The target is a DUF4898 domain-containing protein from Acidianus: MVYAVVTLIENCGKIKKVPPSLITNYEKFLNFFLPKNLQSLTVILPYEMMDESEKIREAVMKARPSCVVKILVDKDSKEIVFCL

The starting design is a 94-residue minibinder: QKLSKKDRKYLYSLLDDVEKNETYSDIKLTHNVISFILLEFANSKKVKKIVEKILAEAKKELDSAKNLPKISKKDRKKLRKIYREAMDTVFASQ

Backbone model:
Amino acid sequence: MVYAVVTLIENCGKIKKVPPSLITNYEKFLNFFLPKNLQSLTVILPYEMMDESEKIREAVMKARPSCVVKILVDKDSKEIVFCL
Amino acid sequence: QKLSKKDRKYLYSLLDDVEKNETYSDIKLTHNVISFILLEFANSKKVKKIVEKILAEAKKELDSAKNLPKISKKDRKKLRKIYREAMDTVFASQ
């Protein structure tokens, strides 16, 4: 089973892993954690979550409409990484 | 919405992070994760209000240490207990 974890880098490069089962709504999650004036976001997805890429892109765009989103796939990762 | 046994175990592991981590920024990140999850899984308005009050107590305690280089072991244990109370409130409601 793929254990997808959402990790945020906030102030001083800290990372916290969150299981995806606990993120019932990515838009709400991103609204809660992302800076309000965010202009750019890179999302690194595990290969196993490739099919989720458009869902995650849409959630970012709804949460931060002016943000430019780049999605990368990392076949060695078991984590979703939101790089600010 | 219901928390699985695995998800409850994950949440309890965050209590270890609260006690293990010594800096404000590390514990604040953990606080935000706990807060987000518990408020999403608080299935009634009554439970959500109780959890919000408990988390506000934790936030006040955490913010009092904002400018310290390290948060004391005593204060980290106090925070751990407050977060455990919030978790148990949500778990008992499910």

The target site combines a strand bearing Lys14, Lys16, Lys17 and Val18 with a helical surface bearing Leu22, Lys28, Phe29, Phe32 and Phe33. The binder meets it mainly through helices 1 and 2. All structures and binding changes described here are computed, not measured at the bench.

The first mutant carries D7G and L29E. Binder Asp7, in helix 1, hydrogen-bonds to target Ser21 and touches Leu22, while binder Leu29, in helix 2, lies along target Lys14, Ile15 and Lys16. The pair pushes predicted binding downward. No reliable pose emerges, although glycine may loosen the helix and glutamate may suit a packing position poorly.

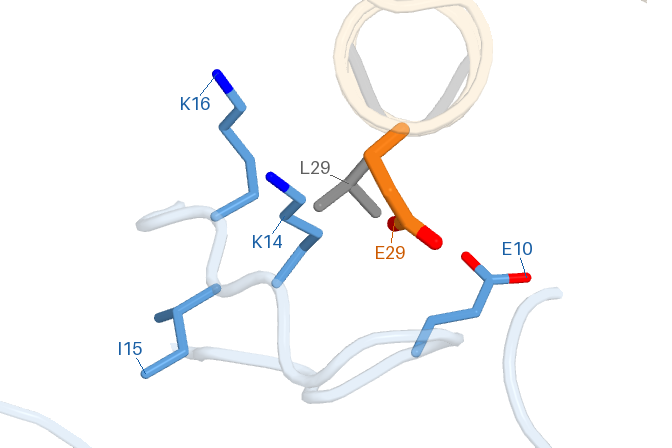
L29E is overlaid on the earlier pose, with the old side chain gray, the new one orange and target Glu10, Lys14, Ile15 and Lys16 blue. In every panel, a dashed line is a polar contact in that particular model; a bond that most other predictions lack is treated as absent in the text.

L29E next accompanies F36N, which removes a helix 2 ring resting against target Lys28, Phe29, Phe32 and Phe33. For modelled binding, the combination is detrimental. The binder's placement is uncertain, but trading hydrophobic side chains for polar ones is a plausible cause.

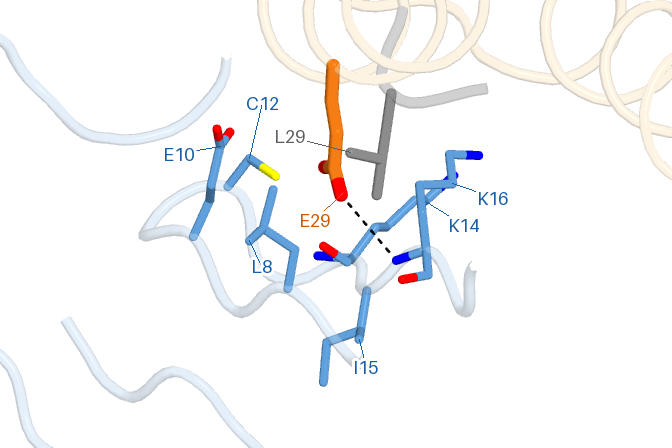
L29E is shown with nearby target residues, including Lys14, Ile15 and Lys16.

F36L and F41V shrink that same ring and binder Phe41, which contacts target Leu22 and Thr24. The prediction reads as a loss in affinity. The new contacts cannot be assigned, but smaller side chains may cover these surfaces less fully.

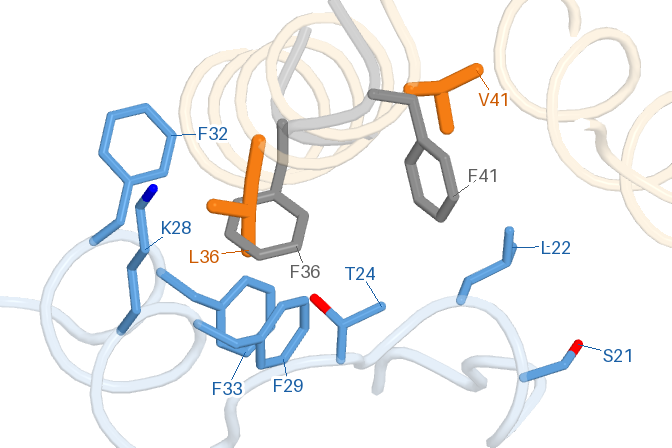
F36L and F41V appear with target Leu22, Thr24, Lys28, Phe29, Phe32 and Phe33.

D7F, Y10F and F41L alter binder Asp7 and Phe41 along with Tyr10, a helix 1 residue that hydrogen-bonds to the target Lys17 backbone and touches Lys17, Pro19 and Leu22. Together they drive predicted binding sharply downward. No dependable pose results; all three original residues meet target Leu22, so packing there may suffer.

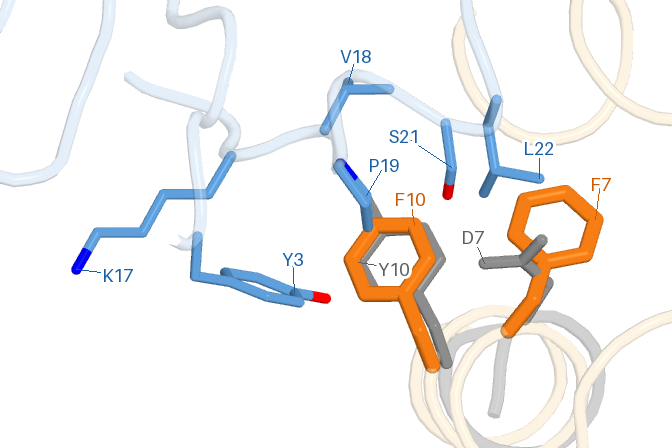
Y10F and D7F are overlaid on the earlier pose beside target Lys17, Pro19, Ser21 and Leu22.

Q1M, L3F and Y10E change the same tyrosine and the binder's opening loop, where Gln1 touches target Thr24 and Leu3 grazes target Leu22. The set is computed to be detrimental to binding. The geometry is unresolved, though losing the aromatic ring could contribute.

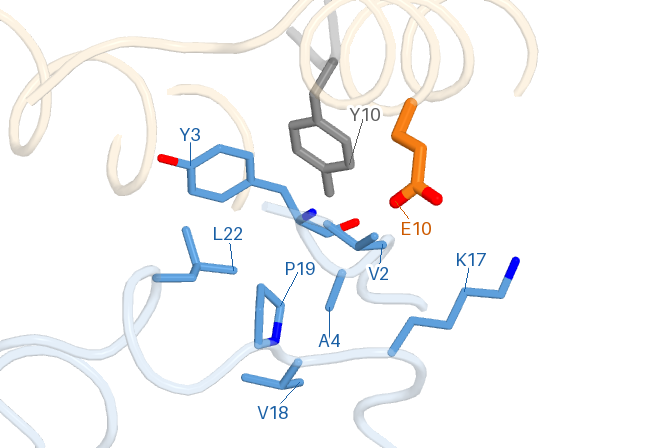
Y10E is shown with target Lys17, Val18, Pro19 and Leu22.

L14F and E40I replace binder Leu14, which only brushes target Lys16, and binder Glu40, which forms a salt bridge with target Lys28 and a hydrogen bond with Thr24. A loss in affinity is predicted, so the starting design remains the running best. The pose is uncertain, but isoleucine can supply neither polar interaction.

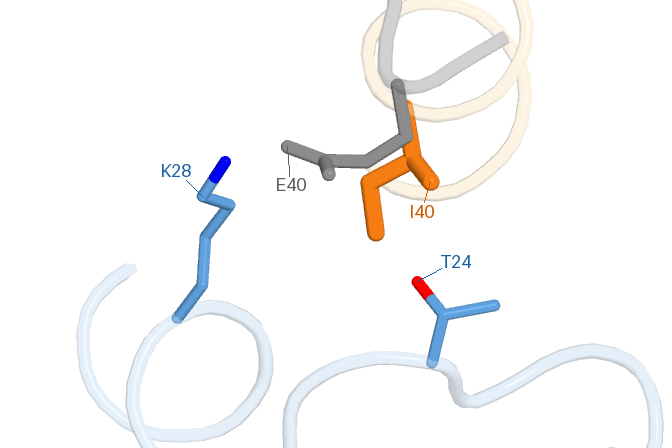
E40I appears beside target Thr24 and Lys28.

S25A and N32F both lie in helix 2, where Ser25 skims target Lys14 and Asn32 touches target Phe33. They push predicted binding strongly upward, and this mutant becomes the running best. The new ring contacts target Phe32 and Phe33, and binder Ala25 settles against target Lys14. Binder Leu29 and Ser35 gain contact with target Phe33 and Phe32, respectively, while the hydrogen bond to target Ser21 and binder Asp17's salt bridge to target Lys16 disappear. Fuller burial of the aromatic patch probably explains the gain, although neither edit is tested alone.

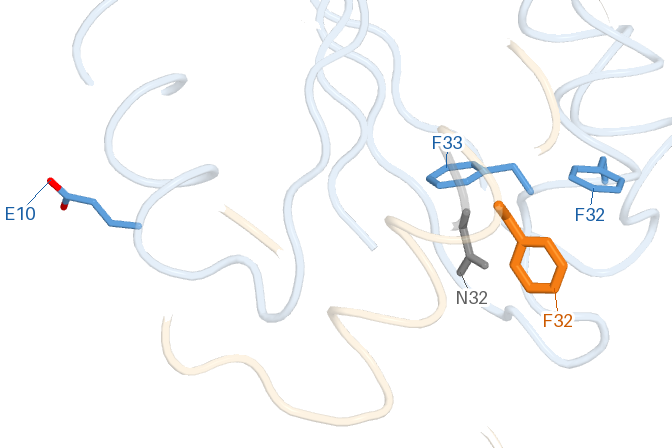
N32F is shown with target Glu10, Phe32 and Phe33.

On this background, Y10F, L29W and E40Q alter the tyrosine bonded to target Lys17, the leucine now against target Lys14, Lys16, Phe33 and Leu84, and the glutamate paired with target Lys28. For modelled binding, they are highly detrimental. With no trustworthy pose, the missing hydroxyl, added bulk and lost charge all remain possible causes.

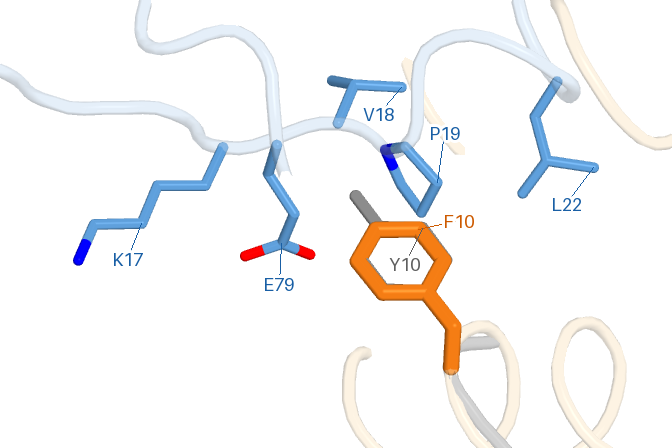
Y10F is overlaid on the earlier pose near target Lys17, Val18, Pro19 and Leu22.

Y10F then comes with F41Y, at the contact with target Leu22 and Thr24, and S93A, at a helix 4 position with no steady partner. The prediction points to a large loss in affinity. Binder Phe10 keeps most of its packing but loses target Val18 and the Lys17 backbone bond, while binder Tyr41 gains a hydrogen bond to the target Ser21 backbone. The hydroxyl removed may matter more than the one added.

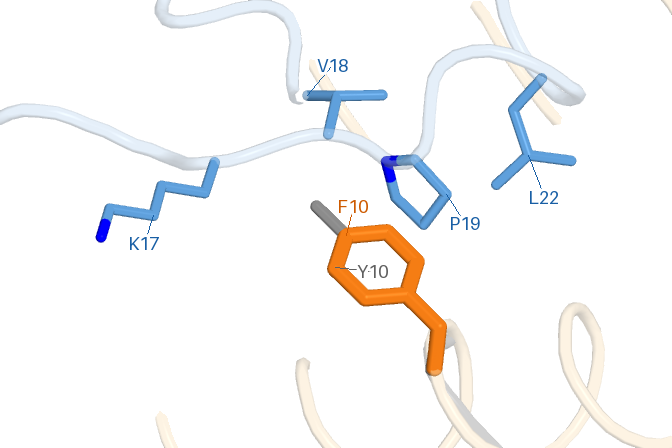
Y10F appears with target Lys17, Val18, Pro19 and Leu22, the old binder overlaid on the new pose.

Y10W, F32N and V33L enlarge the tyrosine, remove the ring facing target Phe32 and Phe33, and lengthen binder Val33, which touches target Val18, Phe29 and Phe33. They send predicted binding steeply downward. Binder Trp10 preserves the tyrosine's contacts, binder Leu33 exchanges target Phe33 for Lys16, and binder Asn32 hydrogen-bonds to the target Phe33 backbone. That bond may be a poor substitute for aromatic burial.

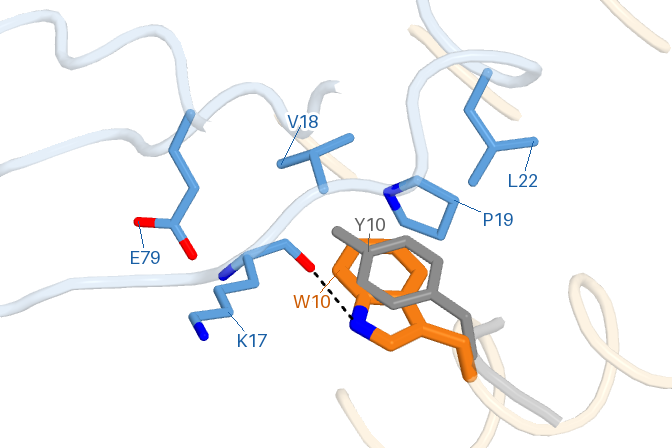
Y10W is shown with target Lys17, Val18, Pro19, Leu22 and Glu79.

F32N is next combined with T30L and L39D, also in helix 2. Binder Thr30 hydrogen-bonds to target Lys16, whereas binder Leu39 has no persistent contact. The computed effect on binding is severely detrimental. Binder Leu30 touches target Lys16 without the bond, and binder Asp39 forms a salt bridge with target Lys28, which apparently cannot offset the lost ring and hydroxyl.

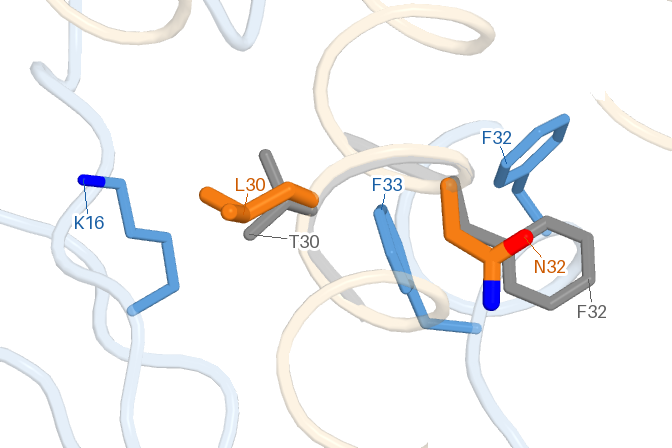
F32N and T30L appear with target Lys16, Phe32 and Phe33, the old binder overlaid on the new pose.

R8K, T30I and F32N change the same threonine and ring, plus binder Arg8, which has no stable target partner. Affinity is expected to fall substantially. Neither Lys8 nor Ile30 of the binder engages the target steadily, and its Leu29 and Ser35 lose their hold on the aromatic patch. The ring may therefore help seat its neighbours.

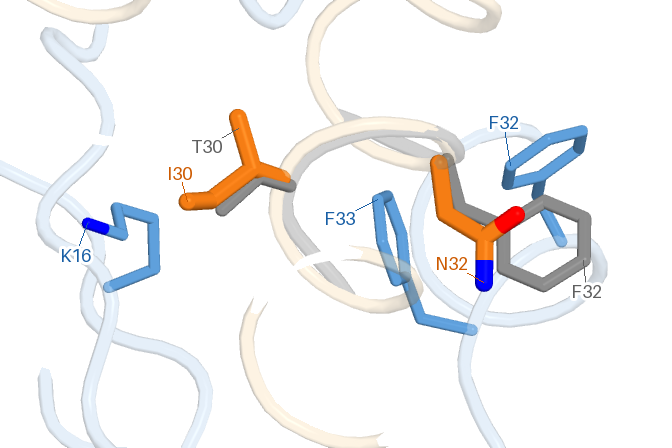
F32N and T30I appear with target Lys16, Phe32 and Phe33, the old binder superposed on the new pose.

E22W, F32W and F36I replace a binder loop residue lacking steady contacts and both helix 2 rings on the target's phenylalanines. They push modelled binding far downward. Binder Trp22 stays unengaged and Ile36 keeps the old partners, but binder Trp32 retains only target Phe33. Both replacements may fit the patch less closely than phenylalanine.

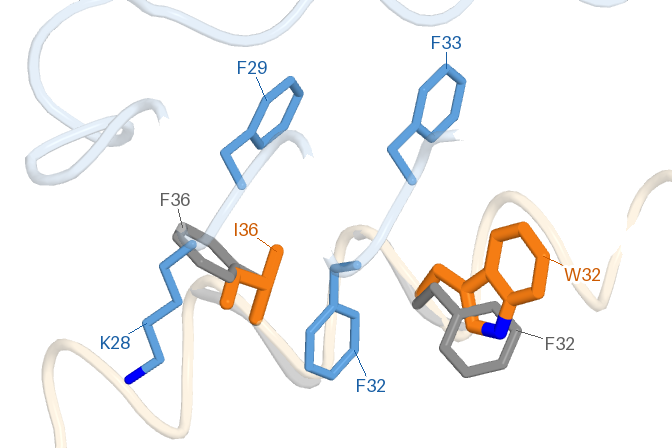
F36I and F32W appear with target Lys28, Phe29, Phe32 and Phe33, the old binder overlaid on the new pose.

K6E, V33L and N43D revisit the valine facing target Val18, Phe29 and Phe33 and alter helix 1 and loop positions without steady contacts. For predicted binding, the set is beneficial, and all three edits join the running best. Binder Leu33 keeps the valine's partners, binder Asp17 regains its salt bridge to target Lys16, and binder Leu29 reaches target Pro35. Leucine may fill the space better, and added negative charge may suit this lysine-rich site. The effects are not separable, and V33L did not rescue the earlier mutant carrying F32N.

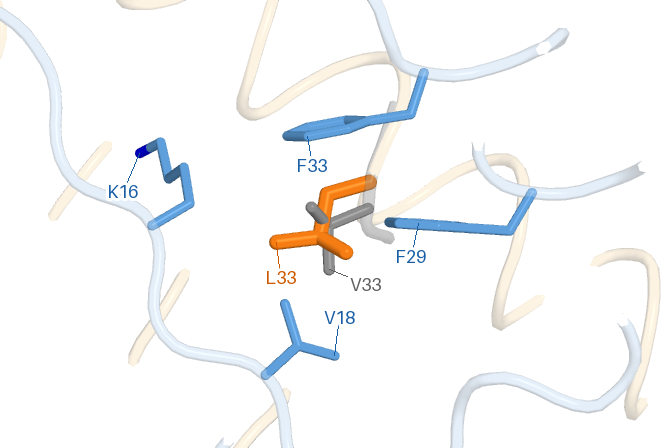
V33L is shown with target Lys16, Val18, Phe29 and Phe33.

L3K and D17F replace the loop leucine that grazes target Leu22 and the aspartate paired with target Lys16. The prediction indicates a large loss in affinity. No clear pose is found, but removing the salt bridge and adding positive charge could both be unfavorable near the target's lysines.

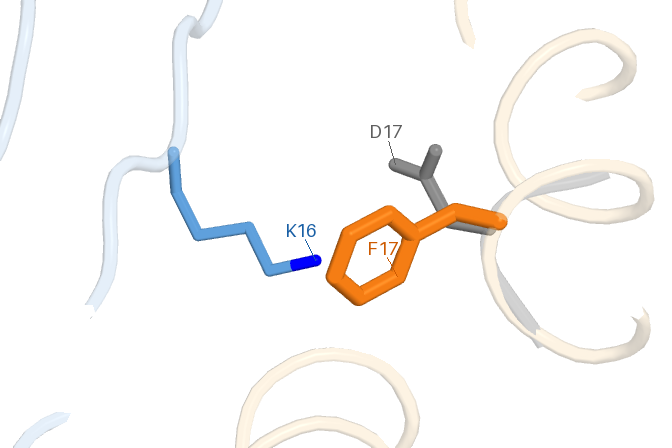
D17F is overlaid on the earlier pose beside target Lys16.

Y10W and A25K change the tyrosine on target Lys17, Pro19 and Leu22 and an alanine now only lightly touching target Lys14. They move predicted binding sharply downward. Binder Trp10 keeps the backbone bond and adds a hydrogen bond to target Glu79, while binder Lys25 finds no steady partner. These contacts do not readily explain the drop, though repulsion from target Lys14 is possible.

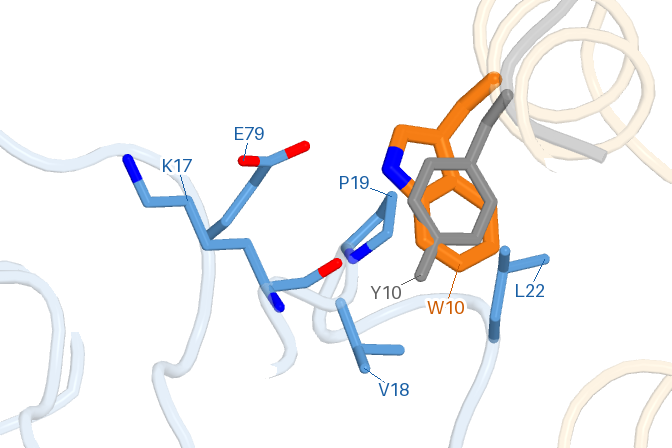
Y10W appears among target Lys17, Val18, Pro19, Leu22 and Glu79.

F32N, L33I and M87R alter the adjacent binder residues covering target Val18, Phe29, Phe32 and Phe33, plus a helix 4 methionine without lasting contacts. For computed binding, they are strongly detrimental. Binder Ile33 trades target Phe29 for Lys16, binder Leu29 loses target Pro35 and Leu84, and binder Thr30 loses its hydrogen bond. Helix 2 probably sits less snugly.

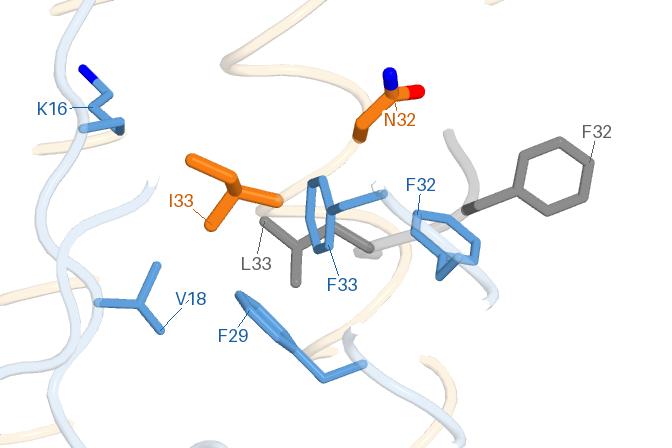
L33I and F32N are shown with target Lys16, Val18, Phe29, Phe32 and Phe33.

The best design overall carries K6E, S25A, N32F, V33L and N43D, with a confidently modelled interface and far better predicted binding than the start: QKLSKEDRKYLYSLLDDVEKNETYADIKLTHFLISFILLEFADSKKVKKIVEKILAEAKKELDSAKNLPKISKKDRKKLRKIYREAMDTVFASQ

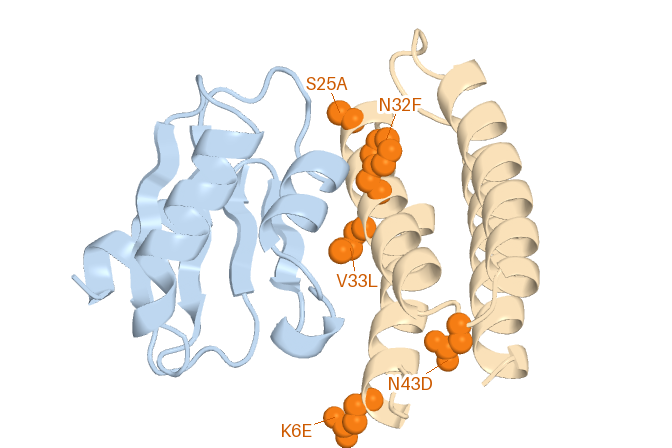
The final complex shows the target in pale blue and the binder in pale orange, with side chains that differ from the start as orange spheres.

The predictions favor a hydrophobic face on binder helix 2, with phenylalanines at 32 and 36 and leucines at 29 and 33, covering target Val18, Phe29, Phe32 and Phe33. Binder Ile37 and Phe41 extend this packing to target Leu22, and binder Tyr10 offers both a ring and a hydrogen-bond donor for the target Lys17 backbone. Around this core, acidic binder residues Asp17, Asp26 and Glu40 pair with target Lys16, Lys14 and Lys28, respectively, while binder Thr30 hydrogen-bonds to target Lys16.

The predictions disfavor replacing the binder's phenylalanines at 32, 36 or 41, removing the donor at 10 or the acids at 17 and 40, putting charge or great bulk at 29, and adding lysine at 3 or 25. Because every mutant combines edits, these preferences are inferences. Extra polar contacts repeatedly accompany weaker predicted binding, so preserving the aromatic packing and existing bonds appears more useful than adding new ones.